A binder for this site on a bacterial oxidoreductase faced a mixed chemical problem. The surface was made largely of loops rich in arginine and lysine, yet among those positive charges lay several acidic groups and a nonpolar stretch of proline, isoleucine and valine. Charge and shape had to be matched side by side.

Target sequence: MPAPPAAGSARRNNPKETRMRDLTNKVAWITGAGSGIGAGTALAYARAGMRLVLSGRRAAELQAVADQVAAIGRESGNGASARVAPLDVADVAAVQAVAAGIAAQEGRIDVLVNSAGLNVRERNWKHLSTAGWDQVVRIDLDGTFYCCHAVLPMMRAQKDGLIVNVSSWAGRFVGTMTGPAYSAAKFGVNAMTESLNMEECIHGIRATAVCPGEVATPILDKRPIPVSAEDKAKMVQSEDCGELMLFLARMPAHVCLNEVTISPTWNRMFVAQAANIP

Starting minibinder, 93 residues: MSAKQFIYLYQLATADVDDDDLSPEEQLDNLEKFAMRVHGEDDDELRENTKKMMKEIREQYSPDMSKEDFVKLFIRLYRKYIGGDDPEDKLFN

Backbone model:
Amino acid sequence: MPAPPAAGSARRNNPKETRMRDLTNKVAWITGAGSGIGAGTALAYARAGMRLVLSGRRAAELQAVADQVAAIGRESGNGASARVAPLDVADVAAVQAVAAGIAAQEGRIDVLVNSAGLNVRERNWKHLSTAGWDQVVRIDLDGTFYCCHAVLPMMRAQKDGLIVNVSSWAGRFVGTMTGPAYSAAKFGVNAMTESLNMEECIHGIRATAVCPGEVATPILDKRPIPVSAEDKAKMVQSEDCGELMLFLARMPAHVCLNEVTISPTWNRMFVAQAANIP
Amino acid sequence: MSAKQFIYLYQLATADVDDDDLSPEEQLDNLEKFAMRVHGEDDDELRENTKKMMKEIREQYSPDMSKEDFVKLFIRLYRKYIGGDDPEDKLFN
Repeated sequence: MPAPPAAGSARRNNPKETRMRDLTNKVAWITGAGSGIGAGTALAYARAGMRLVLSGRRAAELQAVADQVAAIGRESGNGASARVAPLDVADVAAVQAVAAGIAAQEGRIDVLVNSAGLNVRERNWKHLSTAGWDQVVRIDLDGTFYCCHAVLPMMRAQKDGLIVNVSSWAGRFVGTMTGPAYSAAKFGVNAMTESLNMEECIHGIRATAVCPGEVATPILDKRPIPVSAEDKAKMVQSEDCGELMLFLARMPAHVCLNEVTISPTWNRMFVAQAANIP
Repeated sequence: MSAKQFIYLYQLATADVDDDDLSPEEQLDNLEKFAMRVHGEDDDELRENTKKMMKEIREQYSPDMSKEDFVKLFIRLYRKYIGGDDPEDKLFN
């Protein structure tokens, strides 16, 4: 039996000790961090005092998020910080270099958030090209694998780590408007996440697939026909995703949330059917 | 198809596309390609009306136009050329 804690230390049943993990100074690597769910995650992690490595294709967007993280750190005094590591997740050598940089500079990795992903415009069987298929699979599926593969040795040595893979509603439920490449890639991400938990749990490593429905992101405002403010207000917000990501990271190490589906309560896929129930 | 139904379909068809670097003209080109797929592939009259709609949208478009004003323009011209009675139409609300 282990020795009792030293005098003055809190017992496990103390209300402060039954709260979630303290994330202060924990290291998170976020792909797709320049916008959307990844950016929302970065801001939520900043409020928890984490040290962030922000990856994505657009350095200016990453720097804007890093500046916001730094502002949160200053205003709260919690030590939150971010550095920018631009990255195309389809580039294996670049992925390996960023992971090596985290090992050299941060010395650990507590959380990997795989939030990089895309779909193509020509996405249905009639219009989808082999190049379009390859692009989606390479980024969404292979890129997720590459980042997981790159961090696992460090997480095994630590006997601790959380991998959060941003999948999709389309990783659980196939739909016509998402097309076959996106659905295949996101189903593959869910399967990969399950496989991670099966094989890596003996090393204290946990993986969660997060499957969002409609999320209000800045790109919706850039289209010629934007989503209305009323409709956007009913969607999942980037901040909501950030709170979920924070909740996942705060879970005690002995608890694994395997898969989370998050969607608007006012779910546009179902509203017309519900409104027409006799 | 009402204008609101078209707008929702457009939002679905462009979900998760990374087109942040496209110019306003390239965005209008993509909207036209989508409209031609929805309306213009199997009906010659609807194809011609869709072309007329997009021509008039481009003629009235201004770089200084707000997104709100563009949506009003789009709905007005969609009703003029394509049809669809949707003054009280709700898009999944």

At the outset, binder residues I7, Y10, L31 and F74 gathered around target I225, while an acidic binder loop from D16 to D21 lay against target R57, R58, R121, K222 and R223. Each mutant was made from, and compared with, the best design so far, called the parent sequence. All structures and binding effects were computed rather than measured, and may be mistaken.

## Position 8

Changing Y to W at position 8, in the binder's first helix, gave a mutant predicted to bind about equally well. Tyrosine had rested against target R268, and tryptophan did the same. Either ring offers a flat face to an arginine, and the larger one apparently added little. The parent sequence was retained.

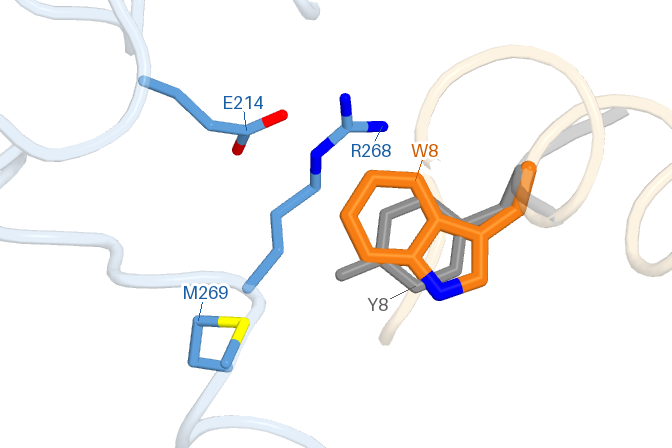
Y to W at position 8 near target E214, R268 and M269, with the old side chain gray, the new one orange and target residues blue. Here and below, any dashes link polar atoms that lie close in one sampled model; the description keeps to bonds found in a majority of the models.

## Position 37

The substitution of R to Q at position 37, in the second helix, was predicted to enhance affinity. Glutamine replaced a salt bridge to target E122 with a hydrogen bond and stayed against target H127. Elsewhere, binder D42 paired with target K126, and binder V71 reached target I225. A neutral amide may have suited E122 without bringing positive charge into its basic neighborhood. This mutant became the parent sequence.

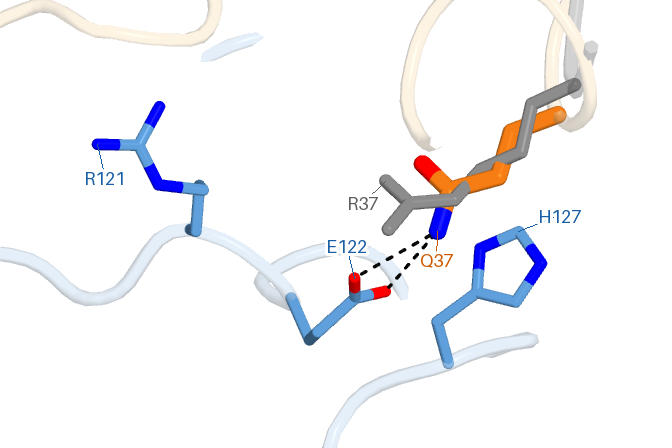
R to Q at position 37, with target R121, E122 and H127.

## Position 19

With D to E at position 19, in the acidic loop, computed affinity was similar to that of the parent sequence. The longer carboxylate still paired with target R121 and R223, suggesting that charge mattered more than reach. Binder L12 and D16 gained contacts with target E214 and N119, respectively, while binder L12, T14 and A15 lost hydrogen bonds to target arginines. D19 was kept.

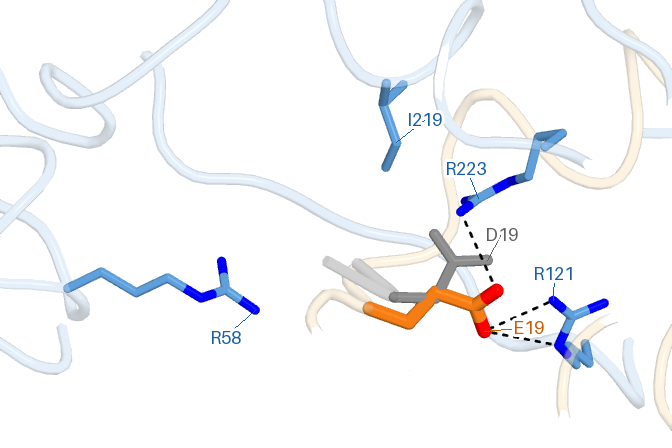
D to E at position 19, with target R58, R121, I219 and R223.

## Positions 13 and 91

After A to S at position 13 and L to F at position 91, the binder showed rough parity with the parent sequence in predicted affinity. Residue 13, in the first helix, hydrogen-bonded to target R123 through its backbone, which serine could do as readily as alanine. Residue 91, in the fifth helix, had no lasting target contact in either form. Neither substitution was carried forward.

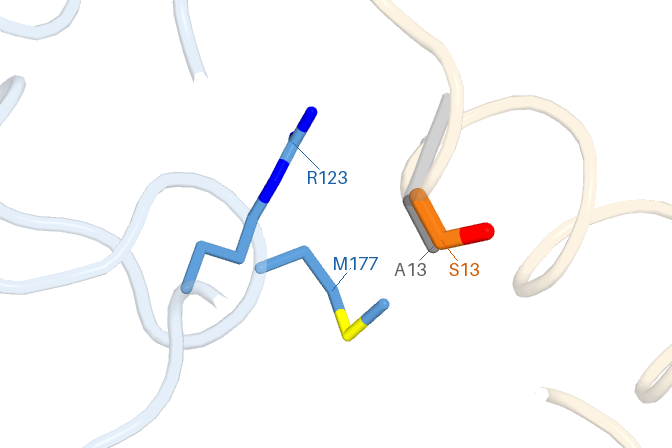
A to S at position 13, with target R123 and M177.

## Position 31

Incorporating L to K at position 31, in the second helix, was predicted to reduce affinity severely. Leucine had belonged to the nonpolar cluster around target I225. The mutant could not be placed reliably on the target, so its contacts were unknown, but burying a charge in that cluster would probably be costly. Leucine stayed.

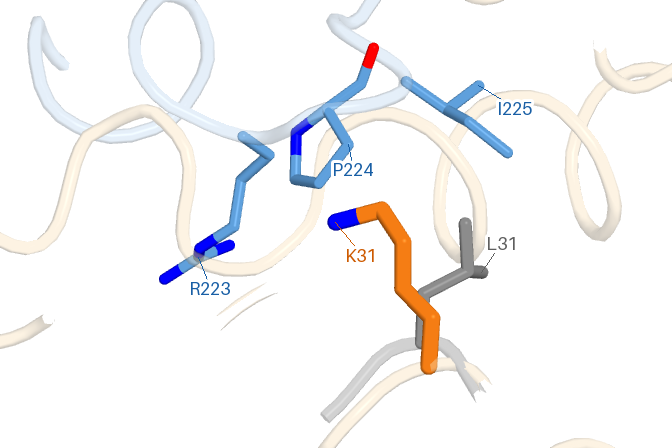
L to K at position 31, laid onto the parent sequence's pose, with target R223, P224 and I225.

## Positions 10 and 37

In the model, Y to A at position 10 with Q to H at position 37 appeared to leave the binder worse at binding. In the first helix, alanine scarcely reached target I225, which tyrosine had covered, whereas histidine preserved glutamine's contacts with target E122 and H127. Binder D20 and D21 also lost salt bridges. The missing tyrosine ring was a plausible cause, although neither substitution was tested alone. Both were dropped.

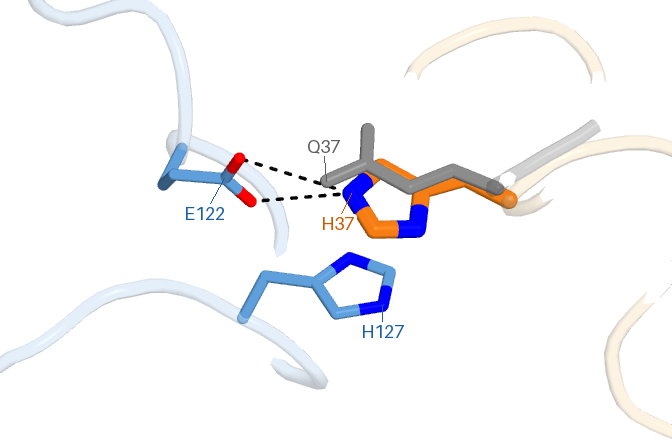
Q to H at position 37, with target E122 and H127.

## Position 37 again

Changing Q to E at position 37 gave a mutant expected to bind worse. Glutamate still lay against target H127, but the hydrogen bond to target E122 vanished, as did polar links from binder E41 and D42 to target H127 and K126. The two side chains are nearly the same shape, so the likely cost was exchanging a hydrogen-bond donor for a charge that repelled E122. Q37 remained.

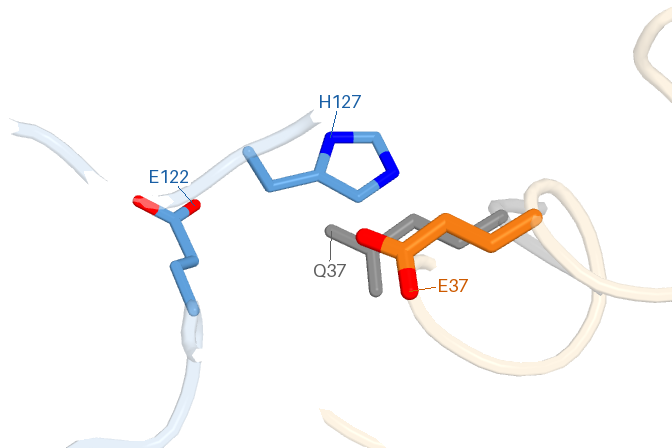
Q to E at position 37, with target E122 and H127.

## Position 27

The substitution of Q to E at position 27, in the second helix, was computed to be affinity-enhancing. Glutamate kept the contact with target P224 and added a salt bridge to target R223. Contacts around binder residues 12 to 16 shifted just as they had, without net benefit, in the position 19 mutant, so the new ion pair was the likelier explanation. This mutant became the parent sequence.

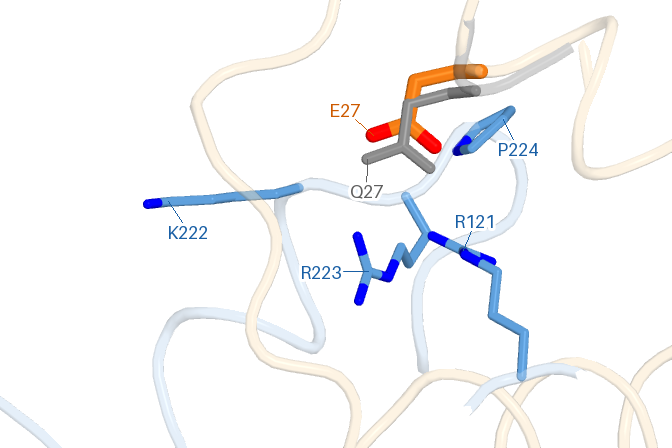
Q to E at position 27, with target R121, K222, R223 and P224.

## Positions 41 and 67

With E to K at position 41 and K to W at position 67, predicted affinity was far lower. The binder's loop residue E41 had engaged target K126 and H127, while K67, in its fourth helix, had donated hydrogen bonds to the target backbone from D221 to R223. No dependable bound arrangement emerged for the mutant. Charge reversal beside K126, a bulky ring against that backbone, or both could have been responsible. Neither was adopted.

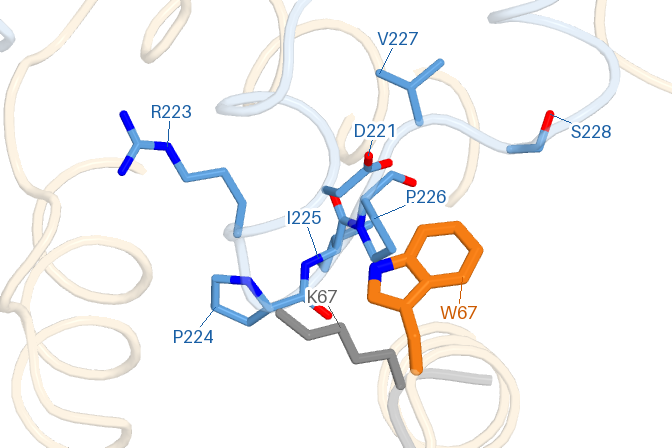
K to W at position 67, laid onto the parent sequence's pose, with target D221 and R223 through S228.

## Positions 27 and 90

After E to Q at position 27 and K to D at position 90, the binder showed a loss in predicted affinity. Glutamine gave up the salt bridge to target R223 and instead hydrogen-bonded to the backbone of target K222. Residue 90, in the fifth helix, made no persistent target contact either way. The earlier single substitution at position 27 pointed to the lost charge as the cause. The parent sequence stood.

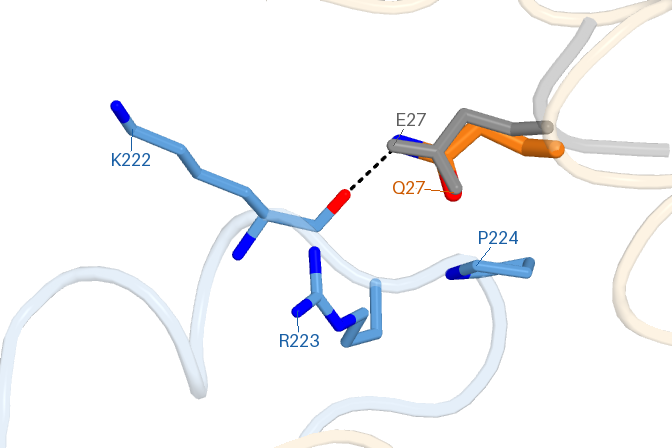
E to Q at position 27, with target K222, R223 and P224.

## Position 71

Incorporating V to F at position 71, in the fourth helix, reduced computed affinity. Valine had sat against target I225, but the larger phenylalanine only grazed it. Binder Q11, L12 and D16 also lost interactions with target P226, E214 and N119, respectively, suggesting that the ring fitted poorly and disturbed the binder's seating. Valine was retained.

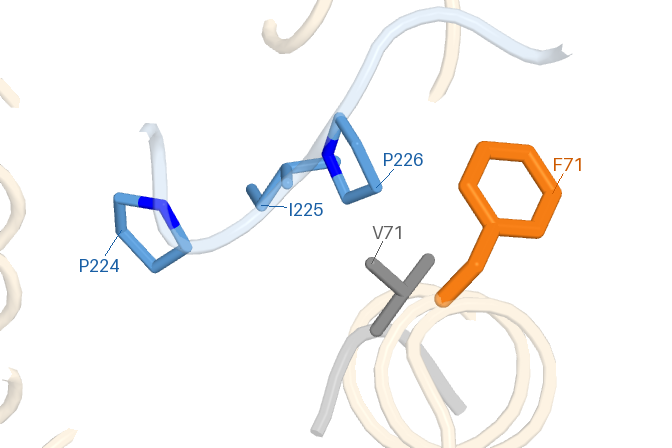
V to F at position 71, with target P224, I225 and P226.

## Position 12

In the model, L to M at position 12, in the first helix, left binding neither clearly better nor worse. Leucine had touched target M177 and E214, whereas methionine kept only E214. Another nonpolar chain of similar size was apparently tolerated, but it was not carried forward.

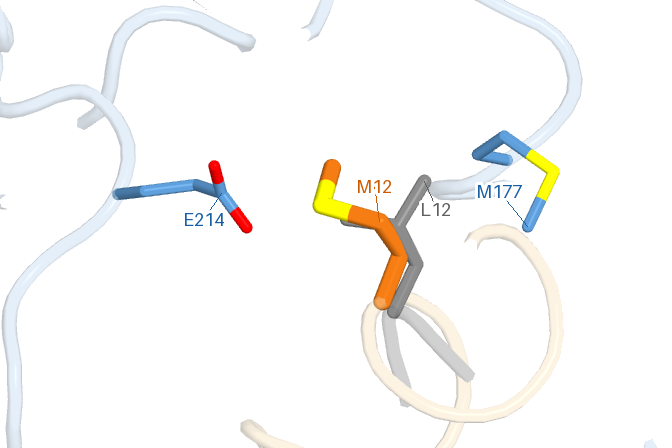
L to M at position 12, with target M177 and E214.

## Positions 9 and 89

Changing L to V at position 9 and D to T at position 89 gave a mutant predicted to bind about as well as the parent sequence. In the first helix, the shorter valine still met target M177, so leucine's extra length seemed dispensable. Residue 89, in the fifth helix, had no consistent target partner before or after. Both substitutions were set aside.

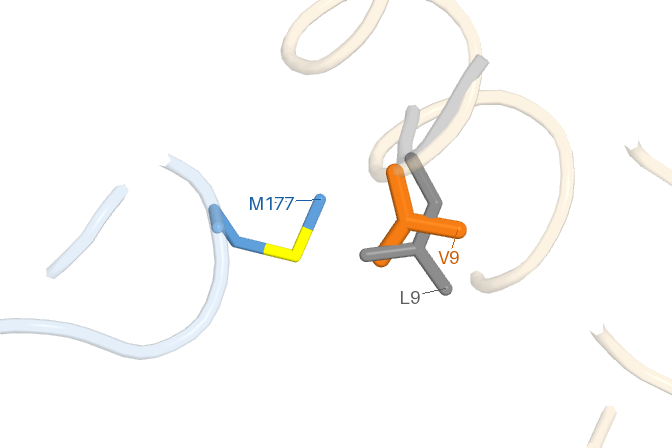
L to V at position 9, with target M177.

## Positions 18 and 41

The loop substitutions D to N at position 18 and E to D at position 41 were together predicted to roughly preserve affinity. Asparagine stayed against target L118 but lost the salt bridges to target R57 and R58. The shorter acid at position 41 still paired with target K126 and hydrogen-bonded to target H127. The contacts did not explain why the lost ion pairs carried no evident cost. The parent sequence was unchanged.

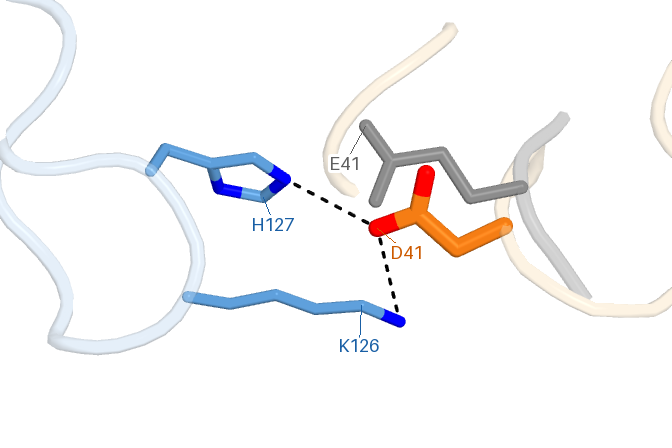
E to D at position 41, with target K126 and H127.

## Positions 9 and 70

With L to Q at position 9 and F to K at position 70, predicted affinity was higher. Glutamine maintained the contact with target M177. In the fourth helix, lysine lay along target P226, whereas phenylalanine had covered P224 and I225. Binder L28 and Y61 now met target P224, and binder Q11 bonded to the I225 backbone, although binder K67 lost backbone hydrogen bonds and V71 left I225. Repacking around this target loop may have helped, but neither substitution could be credited alone. Both entered the parent sequence.

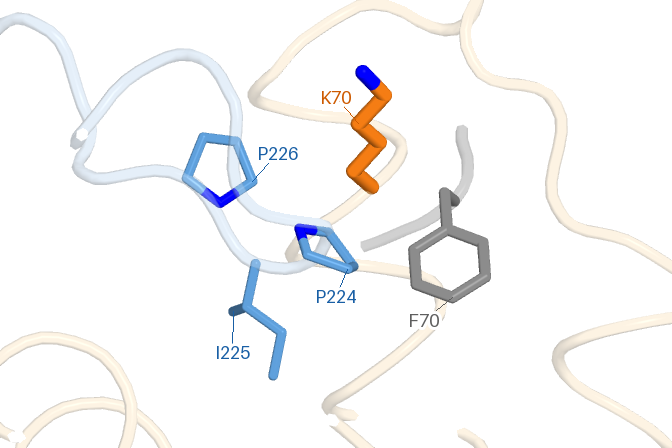
F to K at position 70, with target P224, I225 and P226.

## Position 30

After N to E at position 30, in the second helix, modelled affinity was about level with that of the parent sequence. Glutamate stayed against target R121 and added a salt bridge to it. The cost of drawing the charges out of water may have offset their attraction. N30 was kept.

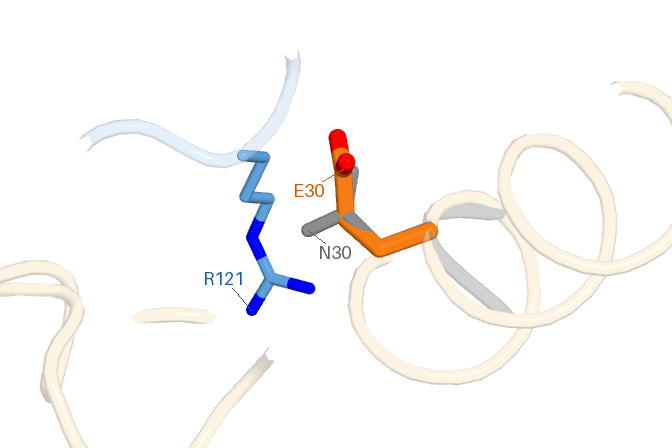
N to E at position 30, with target R121.

## What the site favored

The best design carried L to Q at position 9, Q to E at position 27, R to Q at position 37 and F to K at position 70. It was predicted to bind far better than the start, through a confidently modelled interface.

Final sequence: MSAKQFIYQYQLATADVDDDDLSPEEELDNLEKFAMQVHGEDDDELRENTKKMMKEIREQYSPDMSKEDKVKLFIRLYRKYIGGDDPEDKLFN

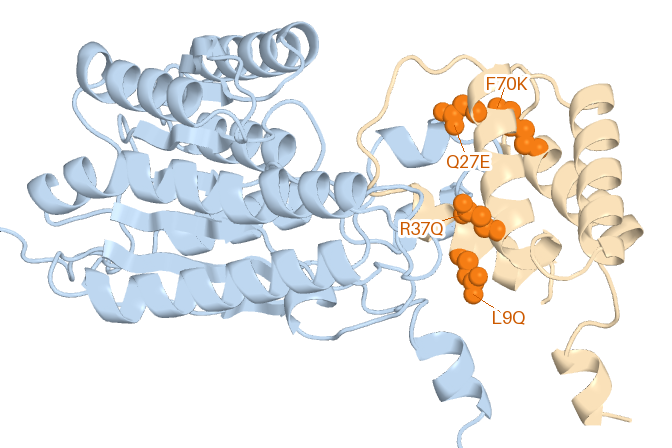
The whole final complex, with the target pale blue, the binder pale orange and side chains that differ from the start as orange spheres.

The predictions favored a nonpolar cradle for target I225, formed by binder I7, Y10, L31 and F74, with Q11 hydrogen-bonding to the target backbone alongside. Around it they favored acids facing basic target residues: glutamate at position 27 for R223, and either acid at position 19 for R121 and R223 and at position 41 for K126. Position 37, facing target E122, did best with neutral glutamine. Glutamine at position 9 and lysine at position 70 were favored as a pair, while positions 8, 12 and 13 tolerated conservative changes.

The predictions argued against lysine at position 31, an acid at position 37 and a large ring at position 71. Less certainly, since each came with another substitution, they disfavored shortening Y10, reversing the charge at position 41 and replacing K67 with tryptophan. An added salt bridge did not by itself ensure a predicted gain, and each charge had to suit its particular surroundings.